Designing a minibinder against dihydroneopterin aldolase

How does a small helical protein hold on to a surface that is partly greasy and partly charged? The site on dihydroneopterin aldolase from Verrucomicrobium spans a helix, strands and loops, and mixes tryptophan, proline and valine with aspartate, asparagine and arginine. A binder must cover the nonpolar groups while giving the polar ones partners as good as the water they lose.

The target sequence is: MIMIHPDQIQIVGLDLPVRIGVPEEERENWQVLSADITMEMARGFDTMTDELSCTLDYSVAANQARDLAAGRPRLLLETLAAELVAYFLEDDRVDCVEVTLRKRILPGTNHVAVKMRRSKRVA

The 65-residue starting binder is: NREKERLVRELEEILEEIAEAAENGELSPSLIQRFYRLFAKLARIDAKLAQEFYNEFEEIMAEAQ

A model of the two together, with the target as the first chain:
């Protein structure tokens, strides 16, 4: 059986300025996370006309992620990931969202990361 | 320091462009993206100074509504 995977738009390696962390001192200073946002599209690319109205504007989406991430302090990476996933799932053109957030916090590692994936409810 | 001074000048310039574009109803995603790119670079090297630019950005965006 051949599996057909939904077409995806990916924003990879997005710098996200944030104020985040359990210690209050971490939330008082800006940090920059690295993020990947993958959106599985409801409509196959081969069914679209060559018009911007048929697809998601990547630069708008990246700015929306930056606005949400920067807009308030948070304790947990998990909280920001959940908010980003929920935000992008509200778009009718998007069936599934996967967010990875990377934060450098430990010597001897490149980063600590959280990853969250959600699809729209199935009827 | 030379990089920081350059980033400060560029952030000052982009915020002026954003404010002008917002007043004219011509604010584009590309201007906002340029702000965030410069802001992220500054935040990595001087988070306190970056906060000052973010406060100004928020003020401009709030007035544009």

All structures and outcomes here are computed, and none has been tested in the laboratory. Each round makes one or more swaps in the binder's second and third helices and compares the result with the parent, the best design so far.

What does Y36S/Y54W do in round 1? The binder's Tyr36 lies against the target's Arg66 and Asp67, hydrogen bonding to the latter, while its Tyr54 rests on the target's Trp30 and Ala70.

Prediction: the modelled interaction gets much weaker, and the binder has no reliable placement. Serine probably cannot reach Asp67, and tryptophan may fit poorly at 54, but the two effects cannot be separated.

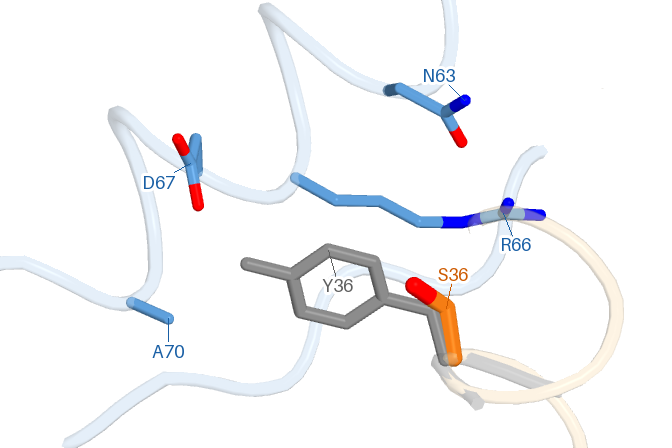
Y36S beside the target's Asn63, Arg66, Asp67 and Ala70, with the old side chain gray, the new one orange and target residues blue. Each close-up shows one of several predicted models, with close polar atoms joined by dashes; a bond that most other predictions lack is treated as absent in the text.

Round 2 tries I32T. The binder's Ile32 leans on Asn63 of the target helix, so what happens with a smaller, more polar branched residue?

Prediction: the swap is expected to reduce affinity sharply, leaving the binding geometry uncertain. Lost nonpolar surface may matter in this parent, though that one contact hardly explains so large an effect.

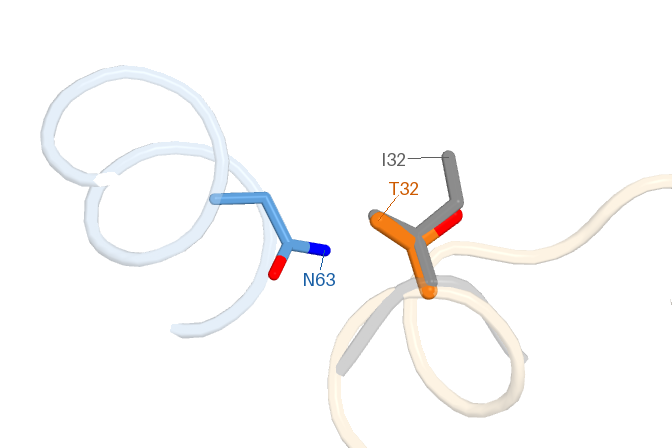
I32T next to the target's Asn63.

How does P29N/A47G fare in round 3? The binder's Pro29 touches the target's Val60 and hydrogen bonds through its backbone to Asn63. Its Ala47 sits against the target's Trp30.

Prediction: the pair is advantageous and becomes the parent. Asn29 keeps proline's contacts, while Gly47 only grazes Trp30. Asparagine may suit the polar target helix, but the contacts do not explain the gain, and neither swap can be credited alone.

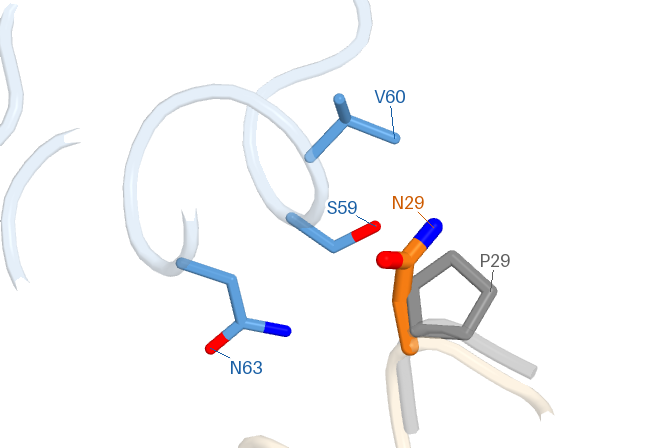
P29N with the target's Ser59, Val60 and Asn63.

What follows from F39W/A43F in round 4? The binder's Phe39 covers the target's Pro17 and Trp30, and its Ala43, a helical turn away, just brushes Trp30 and Val32.

Prediction: this is severely damaging, with no trustworthy arrangement of the two chains. Enlarging both neighbours into bulky aromatics may crowd the patch.

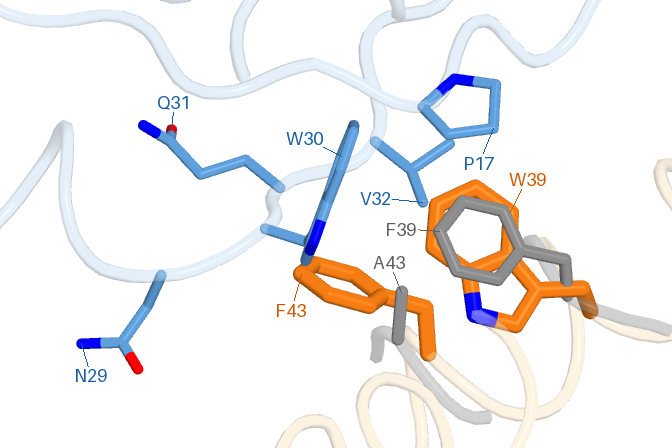
F39W/A43F among the target's Pro17, Trp30, Gln31 and Val32.

Round 5 makes F39M/Y54W. Both original rings touch the target's Trp30, with Phe39 also meeting Pro17 and Tyr54 meeting Ala70. How does the interface respond?

Prediction: the modelled interaction weakens greatly, and the binder's position is unresolved. Y54W has now appeared in two heavy losses, which casts suspicion on the larger ring, although it had a companion each time.

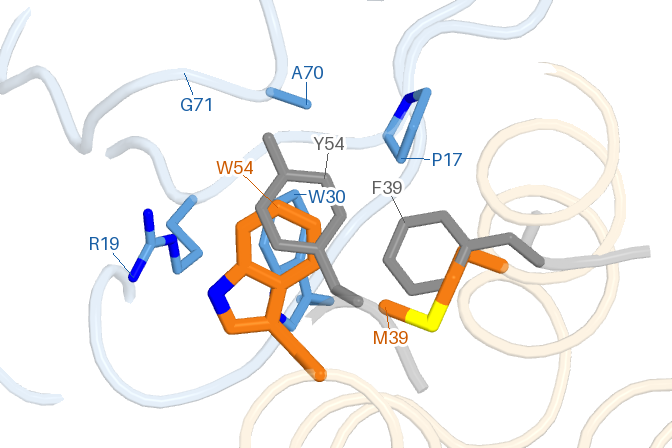
F39M/Y54W near the target's Pro17, Arg19, Trp30, Ala70 and Gly71.

In round 6, Y36K offers a positive charge where tyrosine hydrogen bonds to the target's Asp67 and lies along Arg66. Is that a fair exchange?

Prediction: a large drop in affinity is expected, and no dependable complex emerges. Lysine could in principle pair with Asp67, but it lacks the flat ring and brings like charge near Arg66. Since serine also lacks the ring and hydroxyl reach of tyrosine, those features plausibly matter here.

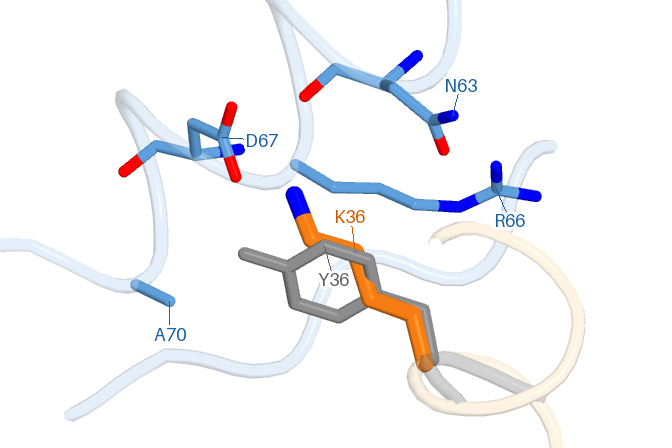
Y36K, laid onto the earlier design's pose, by the target's Asn63, Arg66, Asp67 and Ala70.

What about F39I/A50L in round 7? Isoleucine replaces the ring over the target's Pro17 and Trp30, and leucine replaces an alanine at the fringe of Trp30.

Prediction: the modelled interaction is far weaker, with no settled binding mode. A branched residue may cover the patch poorly, leucine may intrude on it, or both.

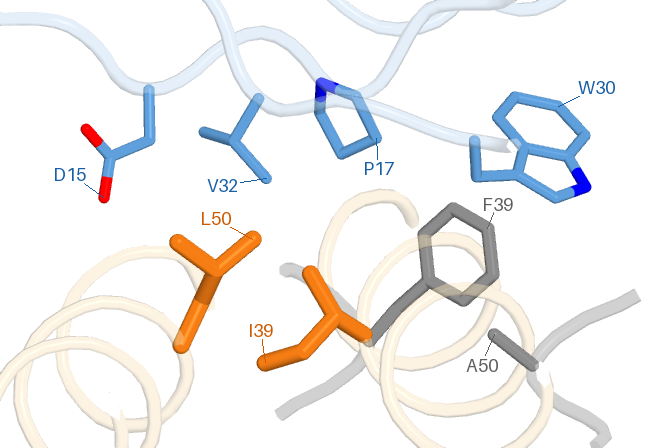
F39I/A50L with the target's Asp15, Pro17, Trp30 and Val32.

Round 8 combines F39L/A40I. Phe39 again gives up its place on the target's Pro17 and Trp30, and Ala40, which touches the target's Val32, grows. What comes of it?

Prediction: the combination is very damaging, and the binder cannot be placed with confidence. Losing the phenyl ring is a theme shared with other losses, but this round cannot assign the blame.

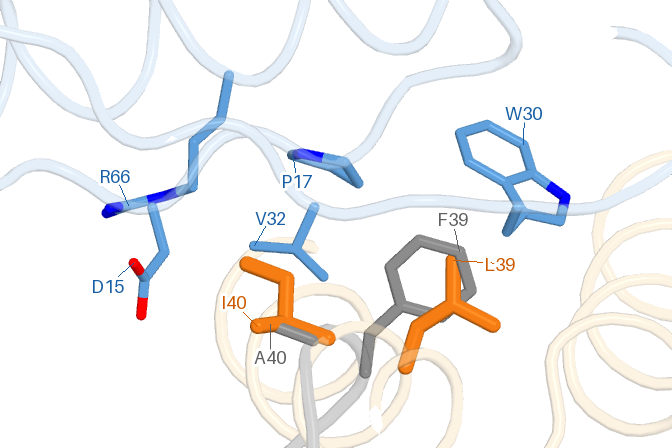
F39L/A40I near the target's Asp15, Pro17, Trp30, Val32 and Arg66.

The binder's Gln51 both touches and hydrogen bonds to the target's Trp30. What does Q51E, which keeps the shape and adds a charge, do in round 9?

Prediction: it is expected to reduce affinity. Glu51 still touches Trp30, but the hydrogen bond disappears, and the binder's Tyr36 no longer rests against the target's Asp67. A neutral amide, able to donate as well as accept hydrogen bonds, seems the better match.

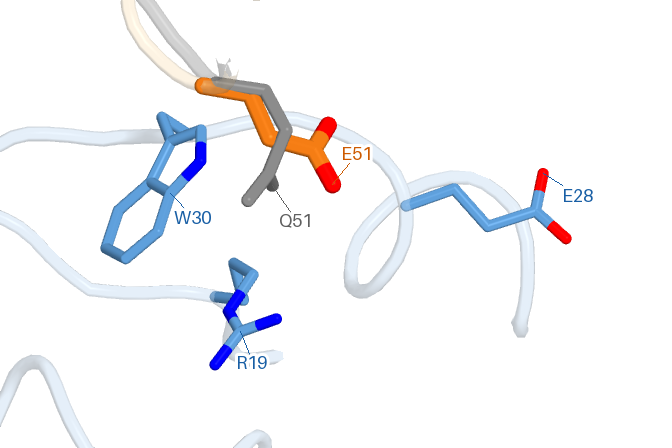
Q51E beside the target's Arg19, Glu28 and Trp30.

Round 10 makes A43I, where alanine scarcely reaches the target's Trp30 and Val32. What does a branched side chain do there?

Prediction: the modelled interaction gets stronger, and this design becomes the parent. Ile43 contacts the target's Pro17, Trp30, Gln31 and Val32, apparently filling a largely nonpolar hollow. Round 4 put phenylalanine here alongside F39W, so shape or available room may limit what fits.

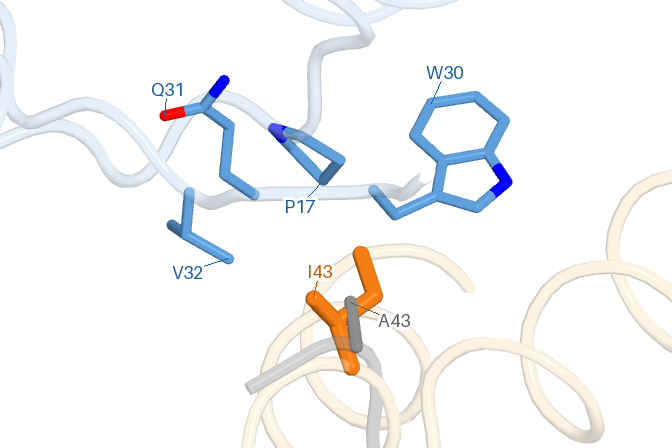
A43I against the target's Pro17, Trp30, Gln31 and Val32.

Round 11 returns to I32T, with Ile32 still against the target's Asn63. What is the answer in the present parent?

Prediction: the swap is tolerated, with no clear gain, so the parent stays. Thr32 keeps the Asn63 contact. Perhaps the swaps adopted since round 2 let the interface absorb a small loss. An outcome can depend on the rest of the design.

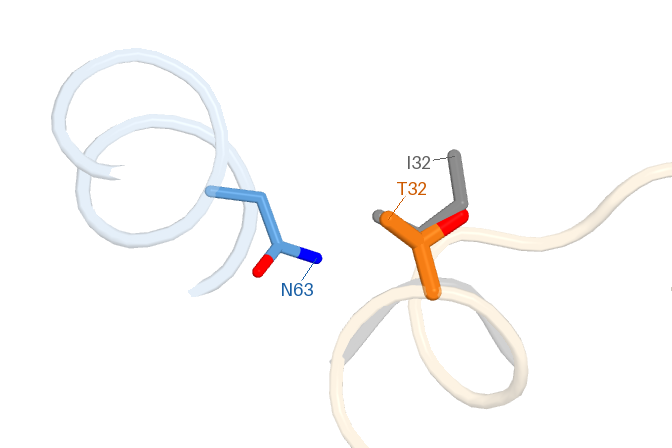
I32T alongside the target's Asn63.

What does Q33T/A40I bring in round 12? The binder's Gln33 only skims the target's Ser59, Asn63 and Arg66, and its Ala40 touches Val32.

Prediction: the pair is expected to enhance affinity and is carried forward. Thr33 hydrogen bonds to Asn63, Ile40 spreads over the target's Asp15, Pro17 and Val32, and the binder's Tyr36 now reaches Pro17. Either swap could supply the gain. A40I was also in round 8, so that loss more likely reflects F39L or the earlier parent.

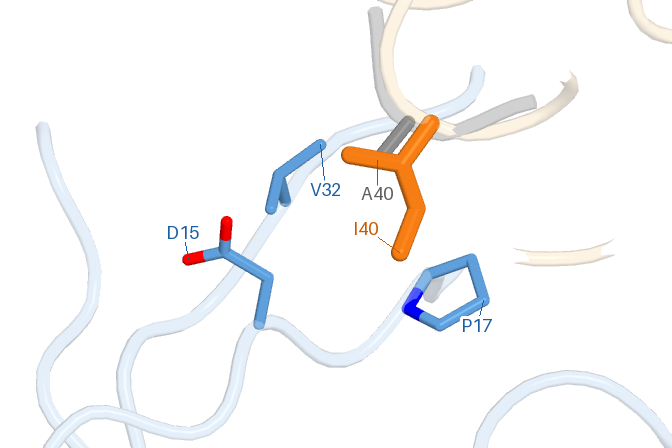
A40I over the target's Asp15, Pro17 and Val32.

Round 13 tests I32H/F39M, replacing the isoleucine on the target's Asn63 and the ring on its Pro17 and Trp30. Where does the balance fall?

Prediction: the modelled interaction is about unchanged, and the parent is kept. His32 retains Asn63 and adds a hydrogen bond to the target's Asp67. Met39 holds Trp30 but loses Pro17, and the binder's Tyr54 loses a hydrogen bond that the parent makes to the target's Ala70 backbone. Gains and losses may cancel, and Phe39 is evidently replaceable in this setting.

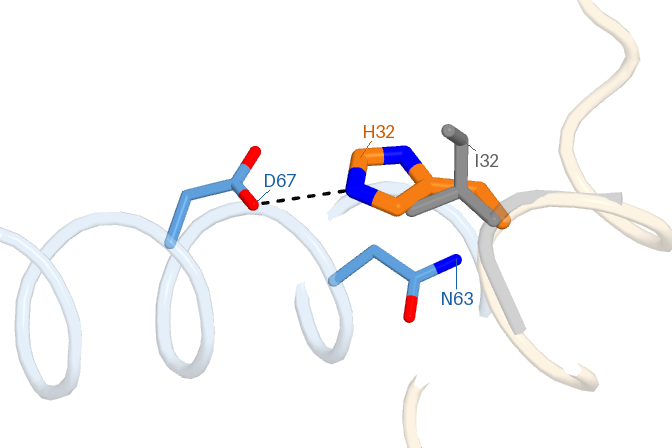
I32H with the target's Asn63 and Asp67.

The binder's Thr33 hydrogen bonds to the target's Asn63. Does its methyl group matter when T33S removes it in round 14?

Prediction: the swap is neutral, and threonine stays. Ser33 makes the same hydrogen bond, suggesting that the hydroxyl is the useful part.

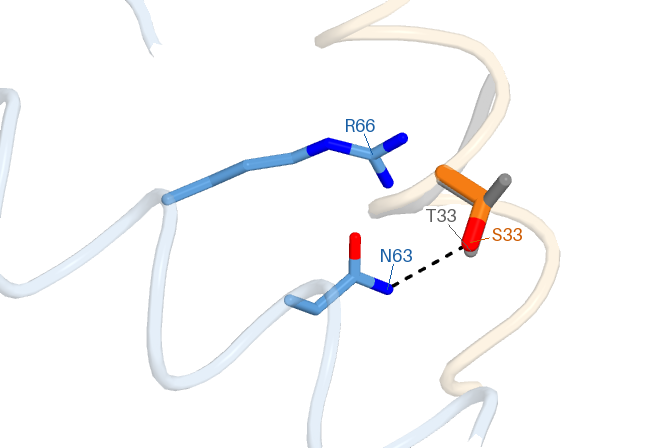
T33S near the target's Asn63 and Arg66.

What happens with N29V/Q51I in round 15? In this parent, the binder's Asn29 touches the target's Val60 and hydrogen bonds to Asn63 and to both the side chain and backbone of Ser59. Gln51 hydrogen bonds to the target's Trp30.

Prediction: affinity is expected to fall steeply. Val29 touches Ser59 and Val60 and keeps its backbone bond to Asn63, and Ile51 touches Trp30, but neither side chain can hydrogen bond. The binder's Tyr54 also loses its bond to Ala70. Nonpolar contact seems a poor substitute for these polar links, though each swap's share is unknown.

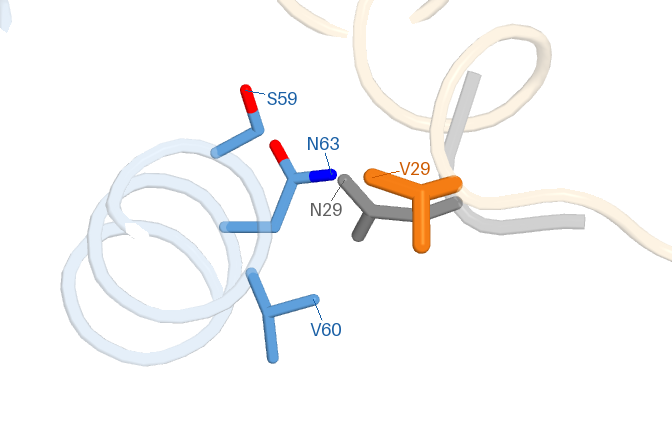
N29V beside the target's Ser59, Val60 and Asn63.

Round 16 applies N29A/R44A. Asn29 has its hydrogen bonds to the target's Ser59 and Asn63, while the binder's Arg44 forms a salt bridge with the target's Asp15 but sits near the like charge of Arg104. What is the net effect of trimming both?

Prediction: the modelled interaction gets weaker. Ala29 keeps only a touch on Ser59 and the backbone bond to Asn63, Ala44 makes no lasting contact, and the binder's Ile43 slips off the target's Pro17 and Gln31. Any relief from repulsion appears outweighed by the combined losses.

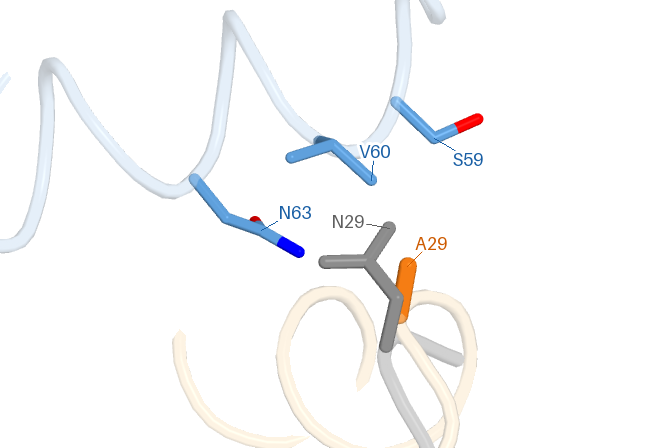
N29A with the target's Ser59, Val60 and Asn63.

The best design is therefore the one from round 12, carrying P29N/Q33T/A40I/A43I/A47G. It has a confidently modelled interface and is predicted to bind far better than the start.

Its sequence is: NREKERLVRELEEILEEIAEAAENGELSNSLITRFYRLFIKLIRIDGKLAQEFYNEFEEIMAEAQ

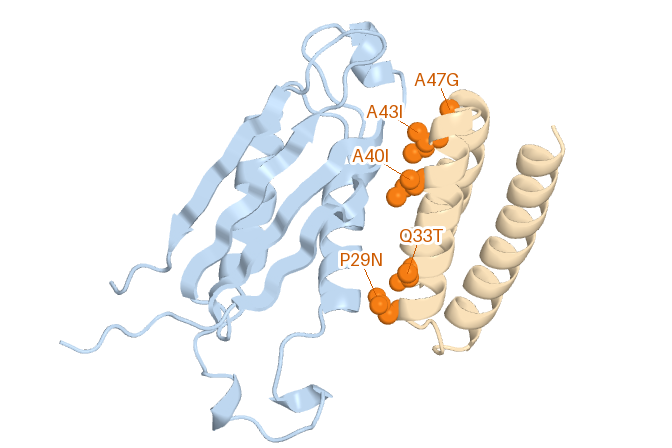
The whole final complex, with the target pale blue, the binder pale orange and side chains that differ from the start as orange spheres.

So what does this target want? Over its Pro17, Trp30 and Val32, the predictions favor nonpolar cover from the binder: isoleucine at 43, the best isolated gain, with isoleucine at 40 and phenylalanine at 39. Methionine at 39 is tolerated only in a later parent, together with His32.

Along the target helix, they favor tyrosine at binder position 36 for Arg66 and Asp67, asparagine at 29 for Ser59 and Asn63, and a small hydroxyl at 33 for Asn63. Position 32 becomes permissive once the rest is improved. They also favor keeping the binder's Gln51 and Tyr54 beside the target's Trp30, and its Arg44 opposite Asp15.

The predictions argue against lysine at 36 and glutamate at 51. Less firmly, because these swaps came in pairs, they discourage serine at 36, larger aromatics at 39, 43 and 54, and stripping the polar side chains from 29, 44 and 51.